# Nanobody variants against a bacterial DUF86 domain-containing protein

Target sequence: MIVLERLQRLETTVRELQRFAQTYSLADVRQNTHLEWALRYGFLEAIQMVIDISCQIVSRHNLGIPSTYAECIDLLHCAGYVDHHLANTLCGIVGLRNILVPEYVSVDLEQLYELLHRISDFQQFAEQIKNQG

Starting nanobody, numbered sequentially along the chain: EVQLVESGGGLVQPGGSLTLSCAASGFTISDNNMAWYRQAPGKKRELVAGVYLRWLISYMDSVKGRFTISRDNAKNSVYLQMNSLRAEDTAVYYCAALRSYPPGDDYWGQGTLVTVSS

Computed backbone of the complex, before any changes:
């Protein structure tokens, strides 16, 4: 129930990021701070949904006691919810929160825009979670 | 066994340079997010520089333009080139593998001390 609501939010965020990639170029984002905010928040939202869904499933089904957010995803893999390749990729993506949240750290706008090529990883996560029921 | 071994710390005058090295064993650095953190006495550990998703580089604002993080995948090593050092850069510097493969907790080195002093 809560997982389904989180999955819906993730899928909505994925669609919005896909639309963003089709609508705006890097040059557009450089010229408009509101677009930069939308891009940054969209990724933070997607990352947060992956974390929330993963850790909720781990807790609800007693799949282990994770010590980090990334370990939630690994425990999902060990329990058969997501495949190895996707789990490894998403563990890396979860680490991006360390550089997208703190104000004293910056990421070049070109690199932030390049993250749009990773949208499919979030989509695959939602699909694999749904397939396991 | 997963290990991260830092080296290259030391005493340096303001304006000087140091290169920190981090040799990794037991996992492949290119498969993991790698970062340098630092902790000065009485302060919280803070992110200095990181390489995420094999290519995305981020720096603490106060070190941007002075520090450069890099990797040598053939040597399974991460480096931090520190130029134009200031007294406020004095800290213990830690190499970290954030969500390393094989699965488990983040891995941290033991740290290397950098002292910037006249």
């Amino acid at each position: 129930m809560i997982v389904l609501e989180r999955l819906q939010r993730l899928e909505t965020t994925v669609r919005e990021l896909q639309r963003f990639a089709q609508t705006y170029s890097l040059a557009d984002v450089r010229q408009n701070t509101h677009l930069e905010w939308a891009l940054r928040y969209g990724f933070l939202e997607a990352i947060q949904m992956v974390i929330d869904i993963s850790c909720q499933i781990v807790s609800r089904h007693n799949l282990g006691i994770p010590s980090t957010y990334a370990e939630c995803i690994d425990l999902l893999h060990c329990a058969g919810y997501v495949d190895h390749h996707l789990a490894n990729t998403l563990c890396g993506i979860v680490g991006l929160r360390n550089i997208l949240v703190p104000e004293y750290v910056s990421v070049d706008l070109e690199q932030l825009y390049e993250l749009l090529h990773r949208i499919s990883d979030f989509q695959q996560f939602a699909e694999q979670i749904k397939n396991q029921g | 066994e997963v290990q991260l071994v830092e080296s290259g710390g030391g005493l340096v005058q303001p304006g000087g340079s140091l290169t920190l090295s981090c040799a990794a064993s037991g996992f492949t650095i290119s498969d993991n997010n790698m970062a340098w953190y630092r902790q000065a006495p009485g302060k919280k550990r803070e992110l200095v520089a990181g390489v995420y998703l094999r290519w995305l580089i981020s720096y603490m604002d106060s070190v941007k333009g002075r520090f450069t993080i890099s990797r040598d995948n053939a040597k399974n090593s991460v480096y931090l080139q520190m130029n134009s050092l200031r007294a406020e850069d004095t800290a213990v510097y830690y190499c970290a593998a954030l969500r390393s493969y094989p699965p488990g907790d983040d891995y941290w080195g033991q740290g290397t001390l950098v002292t910037v002093s006249s």

All structures and effects on binding described here are computed predictions, not measurements.

## Leu98Arg

The Leu98Arg variant has lower predicted affinity than the starting design, which remains the template, meaning the best design so far. Leu98, in the binder's CDR3, only grazes target Asn98, and arginine finds no lasting partner. In this setting, the replacement may bring a charge to the interface with nothing to compensate for it.

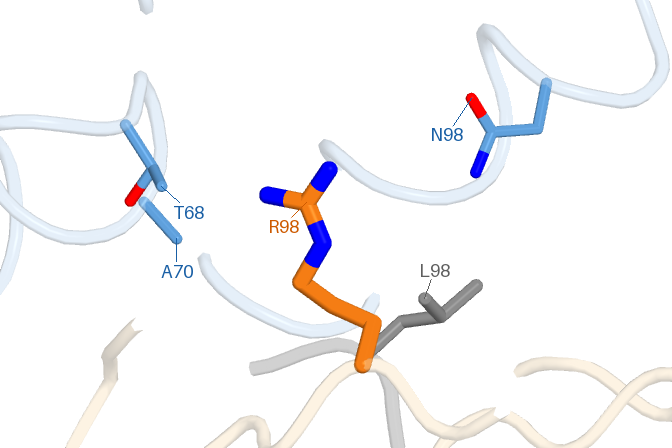
Leu98Arg near target Thr68, Ala70 and Asn98, with the old side chain gray, the new one orange and target residues blue. Only one of the repeated predictions is pictured each time, with dashes for its possible hydrogen bonds; some don't hold up in repeat predictions, and the text doesn't count them.

## Trp55Gln/Tyr101Ser

Trp55Gln/Tyr101Ser greatly weakens predicted binding. In the template, CDR2's Trp55 lies against target Gln111, Glu114 and Leu115, while CDR3's Tyr101 brushes target Asn88. The variant cannot be placed reliably on the target. Losing the broad indole surface is a plausible cause, but the two replacements are not tested separately.

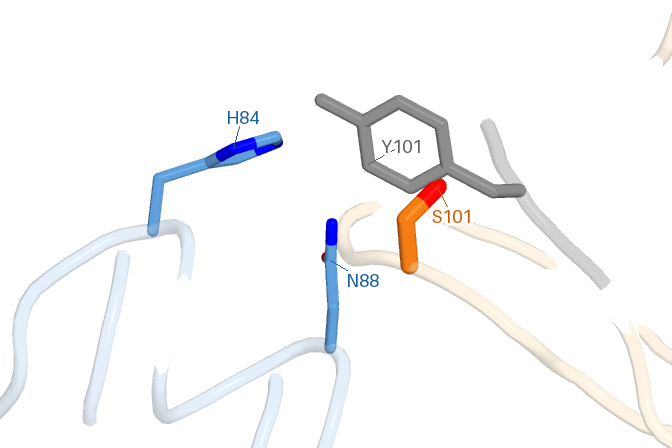
Tyr101Ser with target His84 and Asn88.

## Asp105Pro

In this model, Asp105Pro leaves the binder worse at binding the target. Asp105 in CDR3 hydrogen-bonds to target Ser67, though it sits near the like charge of target Glu71. Proline holds no contact, and binder Met60 and Asp61 also lose their grip on target Tyr104. These losses seem to outweigh any relief from repulsion.

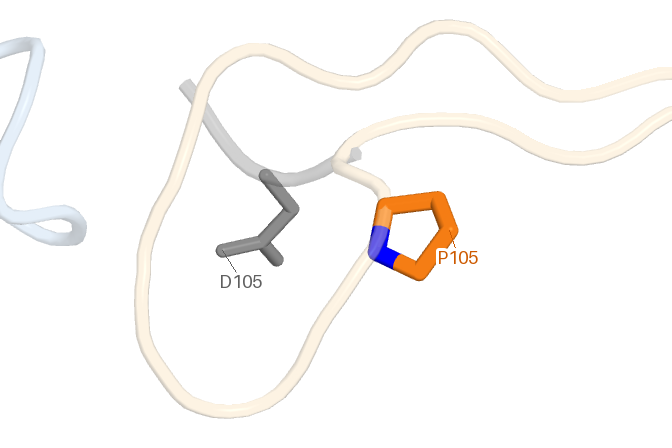
Asp105Pro, with the old binder laid onto the new pose and no target residue close enough to draw.

## Trp55Glu/Tyr101Ser

With Trp55Glu/Tyr101Ser included, the binder is expected to fall far short of the template. The same two aromatic rings are removed, and again no dependable complex emerges. Glutamate could be repelled by target Glu114, but neutral glutamine also fares badly, so lost aromatic packing is the simpler reading.

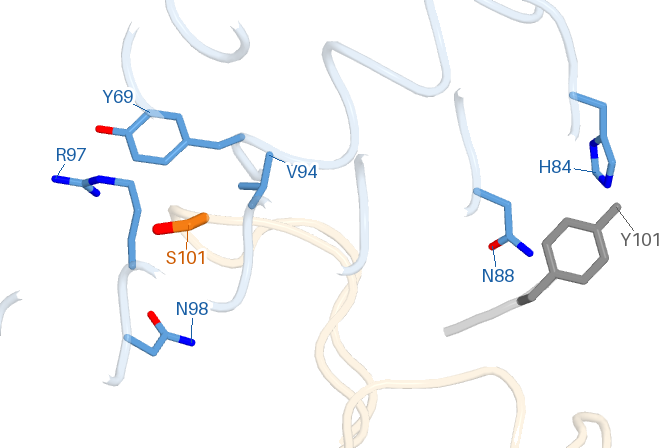
Tyr101Ser laid onto the template's pose, with target residues including His84 and Asn88.

## Ser58Ala

Edited by Ser58Ala, the binder is predicted to bind more strongly. Ser58 in CDR2 touches target Ile99 and hydrogen-bonds to the backbone of target Ser106. Alanine keeps only the Ile99 contact, suggesting that a small nonpolar group suits this spot better than a hydroxyl, which is costly to strip of water. Farther away, binder Tyr101 gains packing against target Asn88, and binder Pro103 against target Ala70. This variant becomes the template.

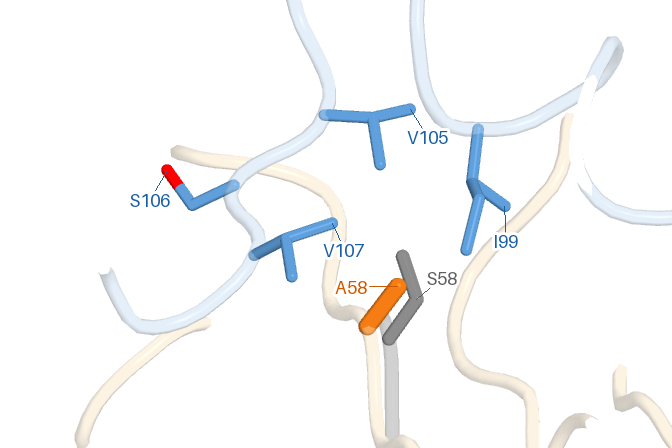
Ser58Ala with target Ile99, Val105, Ser106 and Val107.

## Tyr52Ala/Leu56Ser

For Tyr52Ala/Leu56Ser, we'd expect much weaker binding than the template's. Both positions are in CDR2, where Tyr52 covers target Gly95, Leu96 and Ile99, and Leu56 meets target Val107 and Leu115. The variant has no trustworthy binding pose, probably because the shorter side chains cannot cover this hydrophobic patch. Each replacement's share is unresolved.

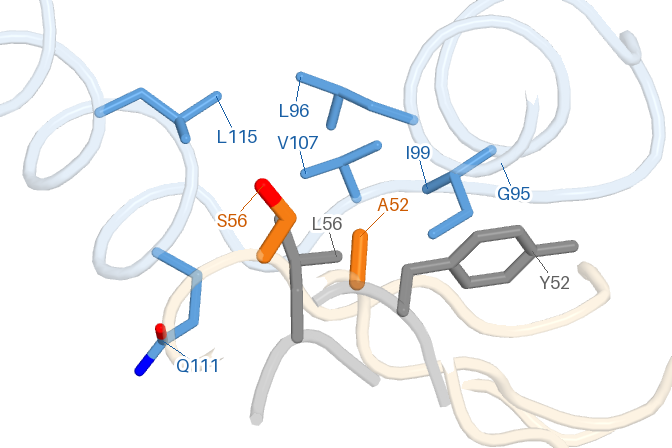
Tyr52Ala/Leu56Ser with target Gly95, Leu96, Ile99, Val107, Gln111 and Leu115.

## Leu53Gly/Tyr101Gly

The Leu53Gly/Tyr101Gly variant shows a large drop in predicted affinity. Leu53 in CDR2 rests on target Gly92, Ile93 and Leu96. In the current template, Tyr101 hydrogen-bonds to target Asp74 and leans on target His84 and Asn88. Glycines remove both side chains and may loosen both loops, which could explain why the binder's placement becomes uncertain.

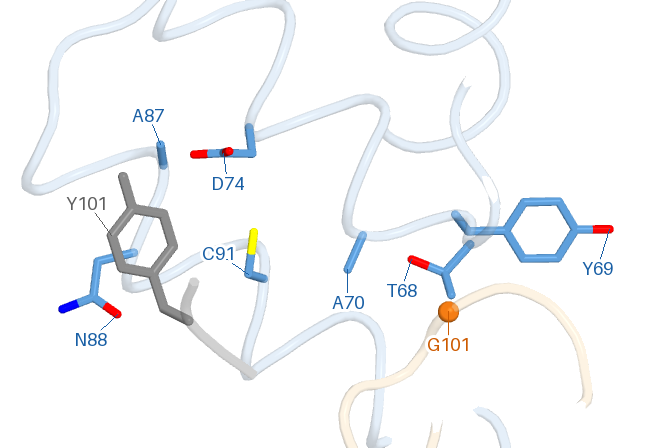
Tyr101Gly laid onto the template's pose, with target residues including Asp74, Ala87, Asn88 and Cys91.

## Tyr52Gly

Tyr52Gly sharply weakens modelled binding. Without the ring over target Gly95, Leu96 and Ile99, no convincing complex is predicted. This single replacement shows that binder position 52 matters by itself, probably through packing, although glycine's flexibility may add to the cost.

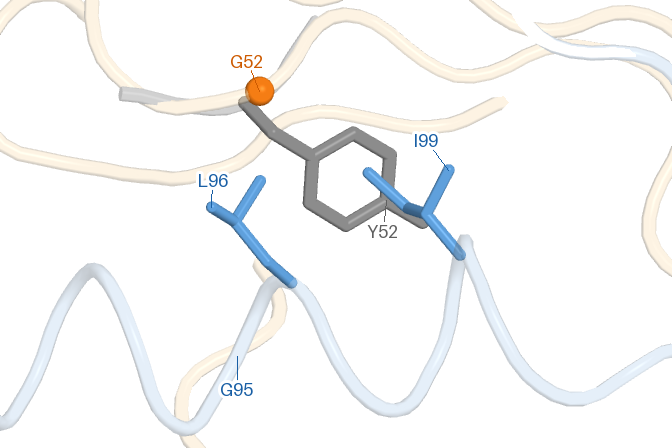
Tyr52Gly with target Gly95, Leu96 and Ile99.

## Leu56Ser/Pro103Met

In this model, Leu56Ser/Pro103Met leaves the binder far worse at binding. Binder Leu56 contacts target Val107 and Leu115, and CDR3's Pro103 nestles against target Ala70, Glu71, Asp74 and Cys91. The variant's pose is too uncertain to assign contacts. Serine gives up hydrophobic surface and methionine exchanges a compact ring for a flexible chain, so either could be responsible.

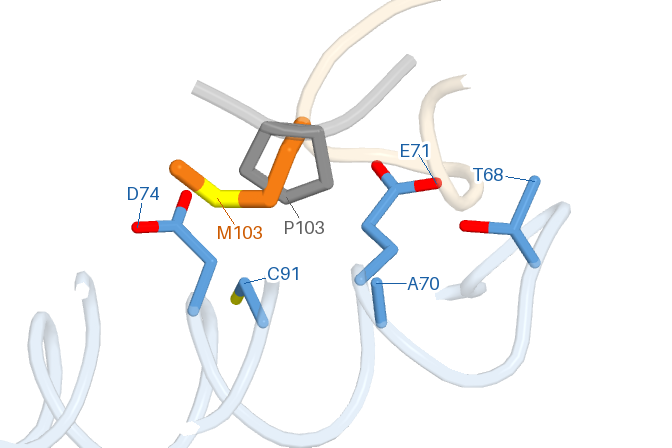
Pro103Met laid onto the template's pose, with target Thr68, Ala70, Glu71, Asp74 and Cys91.

## Asn33Asp/Leu98Arg

With Asn33Asp/Leu98Arg included, the binder is expected to outbind the template by a wide margin. Asn33 in CDR1 hydrogen-bonds to the backbone of target Gly92, whereas aspartate only skims target Gly92 and Gly95. Binder Leu98 has no stable contact, but arginine hydrogen-bonds to the backbone of target Cys91 and lies over target Gly95. Binder Trp55 gains a backbone hydrogen bond to target Gln111, while binder Tyr52 and Leu53 lose touch with target Gly95 and Ile93, respectively.

Leu98Arg alone is unfavorable in the starting design, so context matters. Asp33 may orient the arginine and offset its charge, though Ala58 also differs between the two settings. Both replacements are carried into the template.

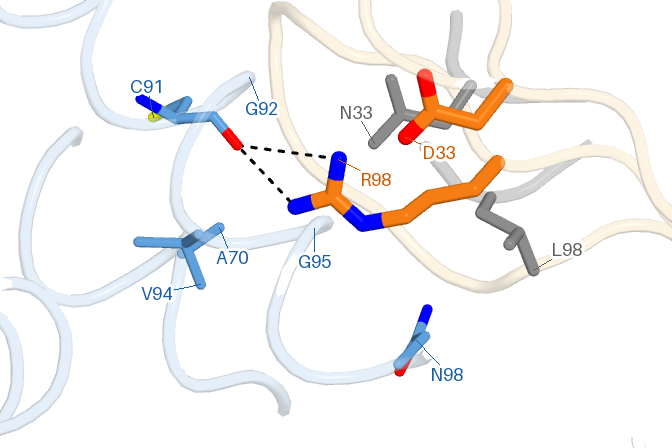
Asn33Asp/Leu98Arg with target residues including Cys91, Gly92 and Gly95.

## Arg98Trp

Edited by Arg98Trp, the binder is predicted to bind far less strongly. Tryptophan gives up the hydrogen bond to target Cys91 and the packing against target Gly95, making only glancing contact with target Asn98. Bulk apparently cannot substitute for arginine's flexible reach and hydrogen-bond donors.

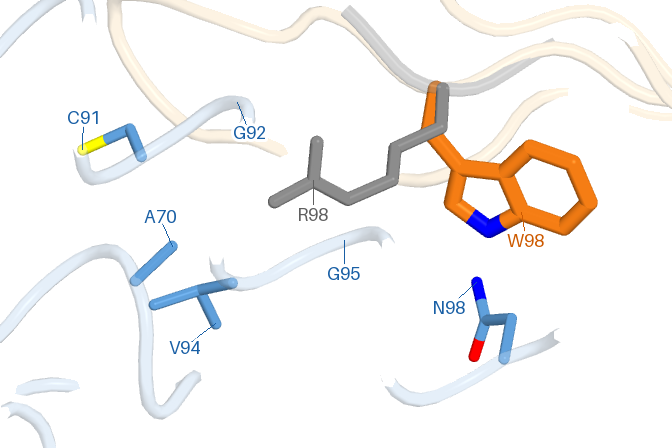
Arg98Trp with target residues including Cys91, Gly95 and Asn98.

## Tyr52Thr

For Tyr52Thr, we'd expect binding far weaker than the template's. Binder Tyr52 now sits against target Leu96 and Ile99, and threonine yields no reliable pose. As with glycine and alanine, the likely problem is too little side chain to span these nonpolar residues.

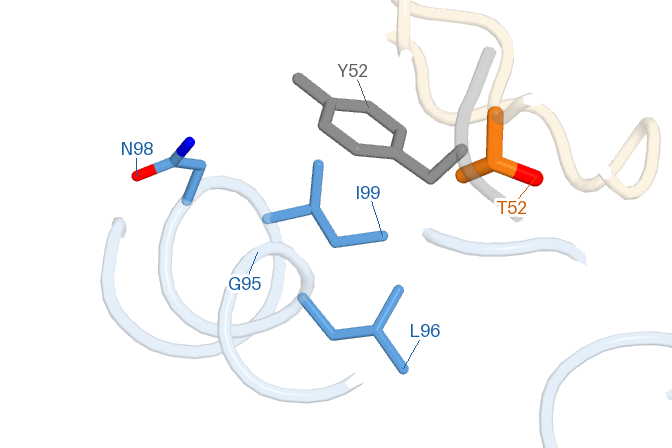
Tyr52Thr laid onto the template's pose, with target Gly95, Leu96, Asn98 and Ile99.

## Ile57Thr/Ala58Ser

The Ile57Thr/Ala58Ser variant has much lower predicted affinity. The local CDR2 contacts do not explain this: Thr57 keeps the backbone hydrogen bond to target Gln111 and adds one from its side chain, and Ser58 still touches target Ile99. Binder Leu56 and Lys64 even gain contacts with target Leu96 and Ser106, respectively.

The cost may lie elsewhere, as binder Arg98 releases target Cys91 and Gly95, and binder Trp55 loses its hydrogen bond to target Gln111. The result fits the earlier preference for Ala58, but Thr57 may contribute.

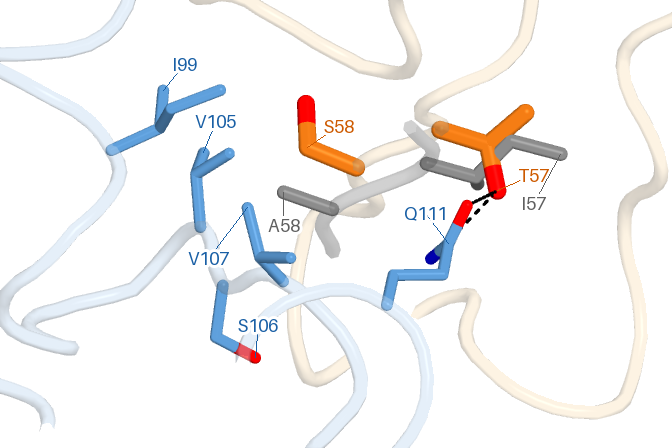
Ile57Thr/Ala58Ser with target Ile99, Val105, Ser106, Val107 and Gln111.

## Ala58Lys

Ala58Lys severely weakens predicted binding. Alanine fits against target Ile99, whereas lysine leaves the complex poorly defined. A long, charged side chain probably finds neither room nor a partner here.

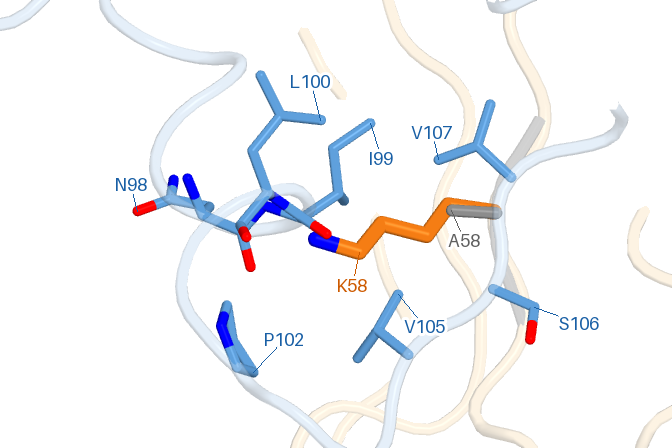
Ala58Lys laid onto the template's pose, with target residues including Ile99, Val105 and Val107.

## Tyr101Leu/Pro103Asp

In this model, Tyr101Leu/Pro103Asp makes for a much poorer binder. Leucine retains packing with target Asp74, Ala87, Asn88 and Cys91 and adds a backbone hydrogen bond to Asn88, but lacks tyrosine's hydrogen bond to Asp74 and its reach to target His84. Binder Asp103 keeps none of proline's contacts. The binder also loses Trp55's hydrogen bond to target Gln111 and Arg98's packing against target Gly95. This variant alone cannot apportion the loss.

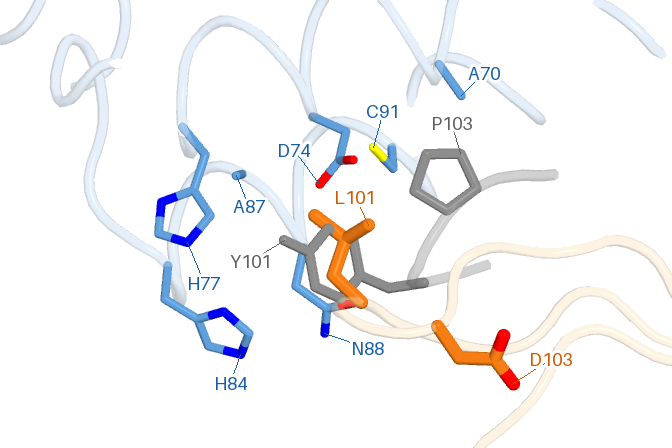
Tyr101Leu/Pro103Asp with target residues including Ala70, Asp74, His84, Asn88 and Cys91.

## Ser100Lys

With Ser100Lys included, the binder is expected to track the template closely. Ser100 in CDR3 lightly touches target Cys91 and Gly92, while lysine hydrogen-bonds to target Asn88 and lies along Asn88 and Gly92. The new contacts may only repay the cost of immobilizing a long side chain. The template keeps serine.

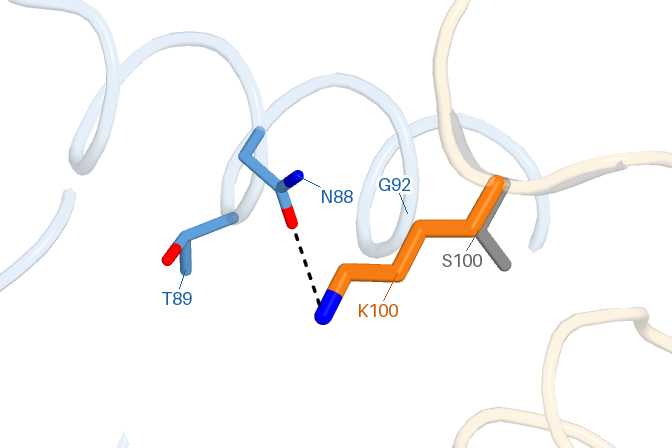
Ser100Lys with target Asn88, Thr89 and Gly92.

## Asp33Ser

Edited by Asp33Ser, the binder is predicted to bind much less strongly. Little changes directly, since aspartate hardly reaches target Gly92 and Gly95 and serine makes no persistent contact. However, binder Arg98 loses its hold on target Cys91 and Gly95. This supports the inference that Asp33 works by positioning the arginine.

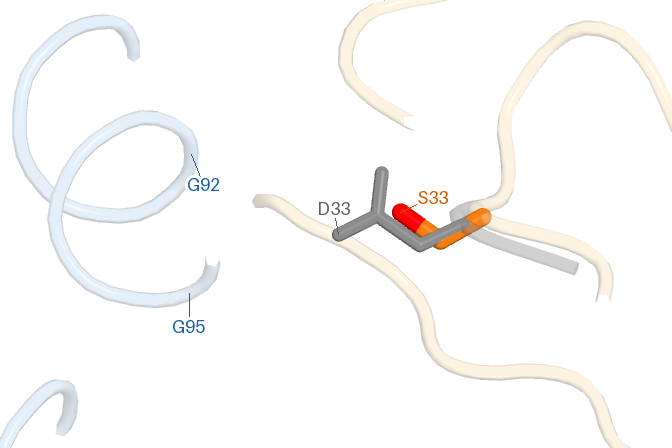
Asp33Ser with target Gly92 and Gly95.

## Pro103Asp

For Pro103Asp, we'd expect binding far below the template's. Proline's packing against target Ala70, Glu71, Asp74 and Cys91 disappears, plausibly because aspartate frees the loop and is repelled by the acidic pair. Binder Tyr101 trades target Cys91 for His77, and the binder again loses Trp55's hydrogen bond and Arg98's packing. Pro103Asp is thus enough for a large predicted loss without Tyr101Leu.

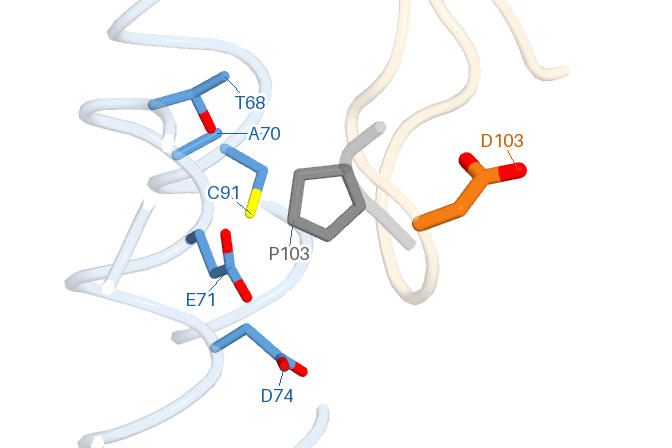
Pro103Asp with target Thr68, Ala70, Glu71, Asp74 and Cys91.

## Asn33Asp/Ser58Ala/Leu98Arg

The best design of the series carries Asn33Asp/Ser58Ala/Leu98Arg. It is predicted to bind far better than the starting nanobody, and its interface is modelled with confidence.

Final sequence: EVQLVESGGGLVQPGGSLTLSCAASGFTISDNDMAWYRQAPGKKRELVAGVYLRWLIAYMDSVKGRFTISRDNAKNSVYLQMNSLRAEDTAVYYCAARRSYPPGDDYWGQGTLVTVSS

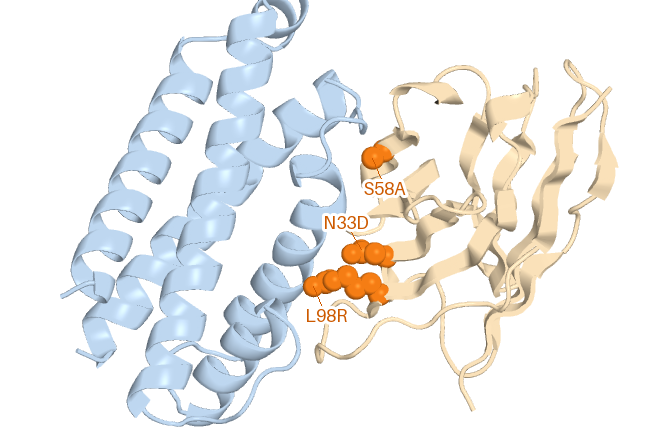
The final complex, with the target pale blue, the binder pale orange and the Asn33Asp/Ser58Ala/Leu98Arg side chains as orange spheres.

## What the predictions favor

In CDR2, the predictions favor large aromatic or aliphatic side chains over the target's Leu96, Ile99, Val107 and Leu115. The evidence is clearest for binder Tyr52, since Leu53, Trp55 and Leu56 change only in paired replacements. Binder position 58 does best small and nonpolar, as alanine. Binder Glu46, Leu47 and Tyr59 through Asp61 engage the target loop from Tyr104 to Ser106, partly through backbone hydrogen bonds, but their preferences are untested.

In CDR3, the predictions favor Arg98 reaching the backbone of target Cys91, accompanied by binder Asp33. Compact Pro103 suits the surface around target Ala70. Binder Tyr101 offers broad packing and a hydrogen bond to target Asp74, though it is never varied alone, and position 100 accepts lysine without benefit.

The changes to avoid are shrinking the large CDR2 side chains, putting lysine at binder position 58, separating Arg98 from Asp33, and placing an acid at 103 or proline at 105. Added hydrogen bonds do not by themselves improve predicted binding, so each replacement is best judged by its effect on the whole interface.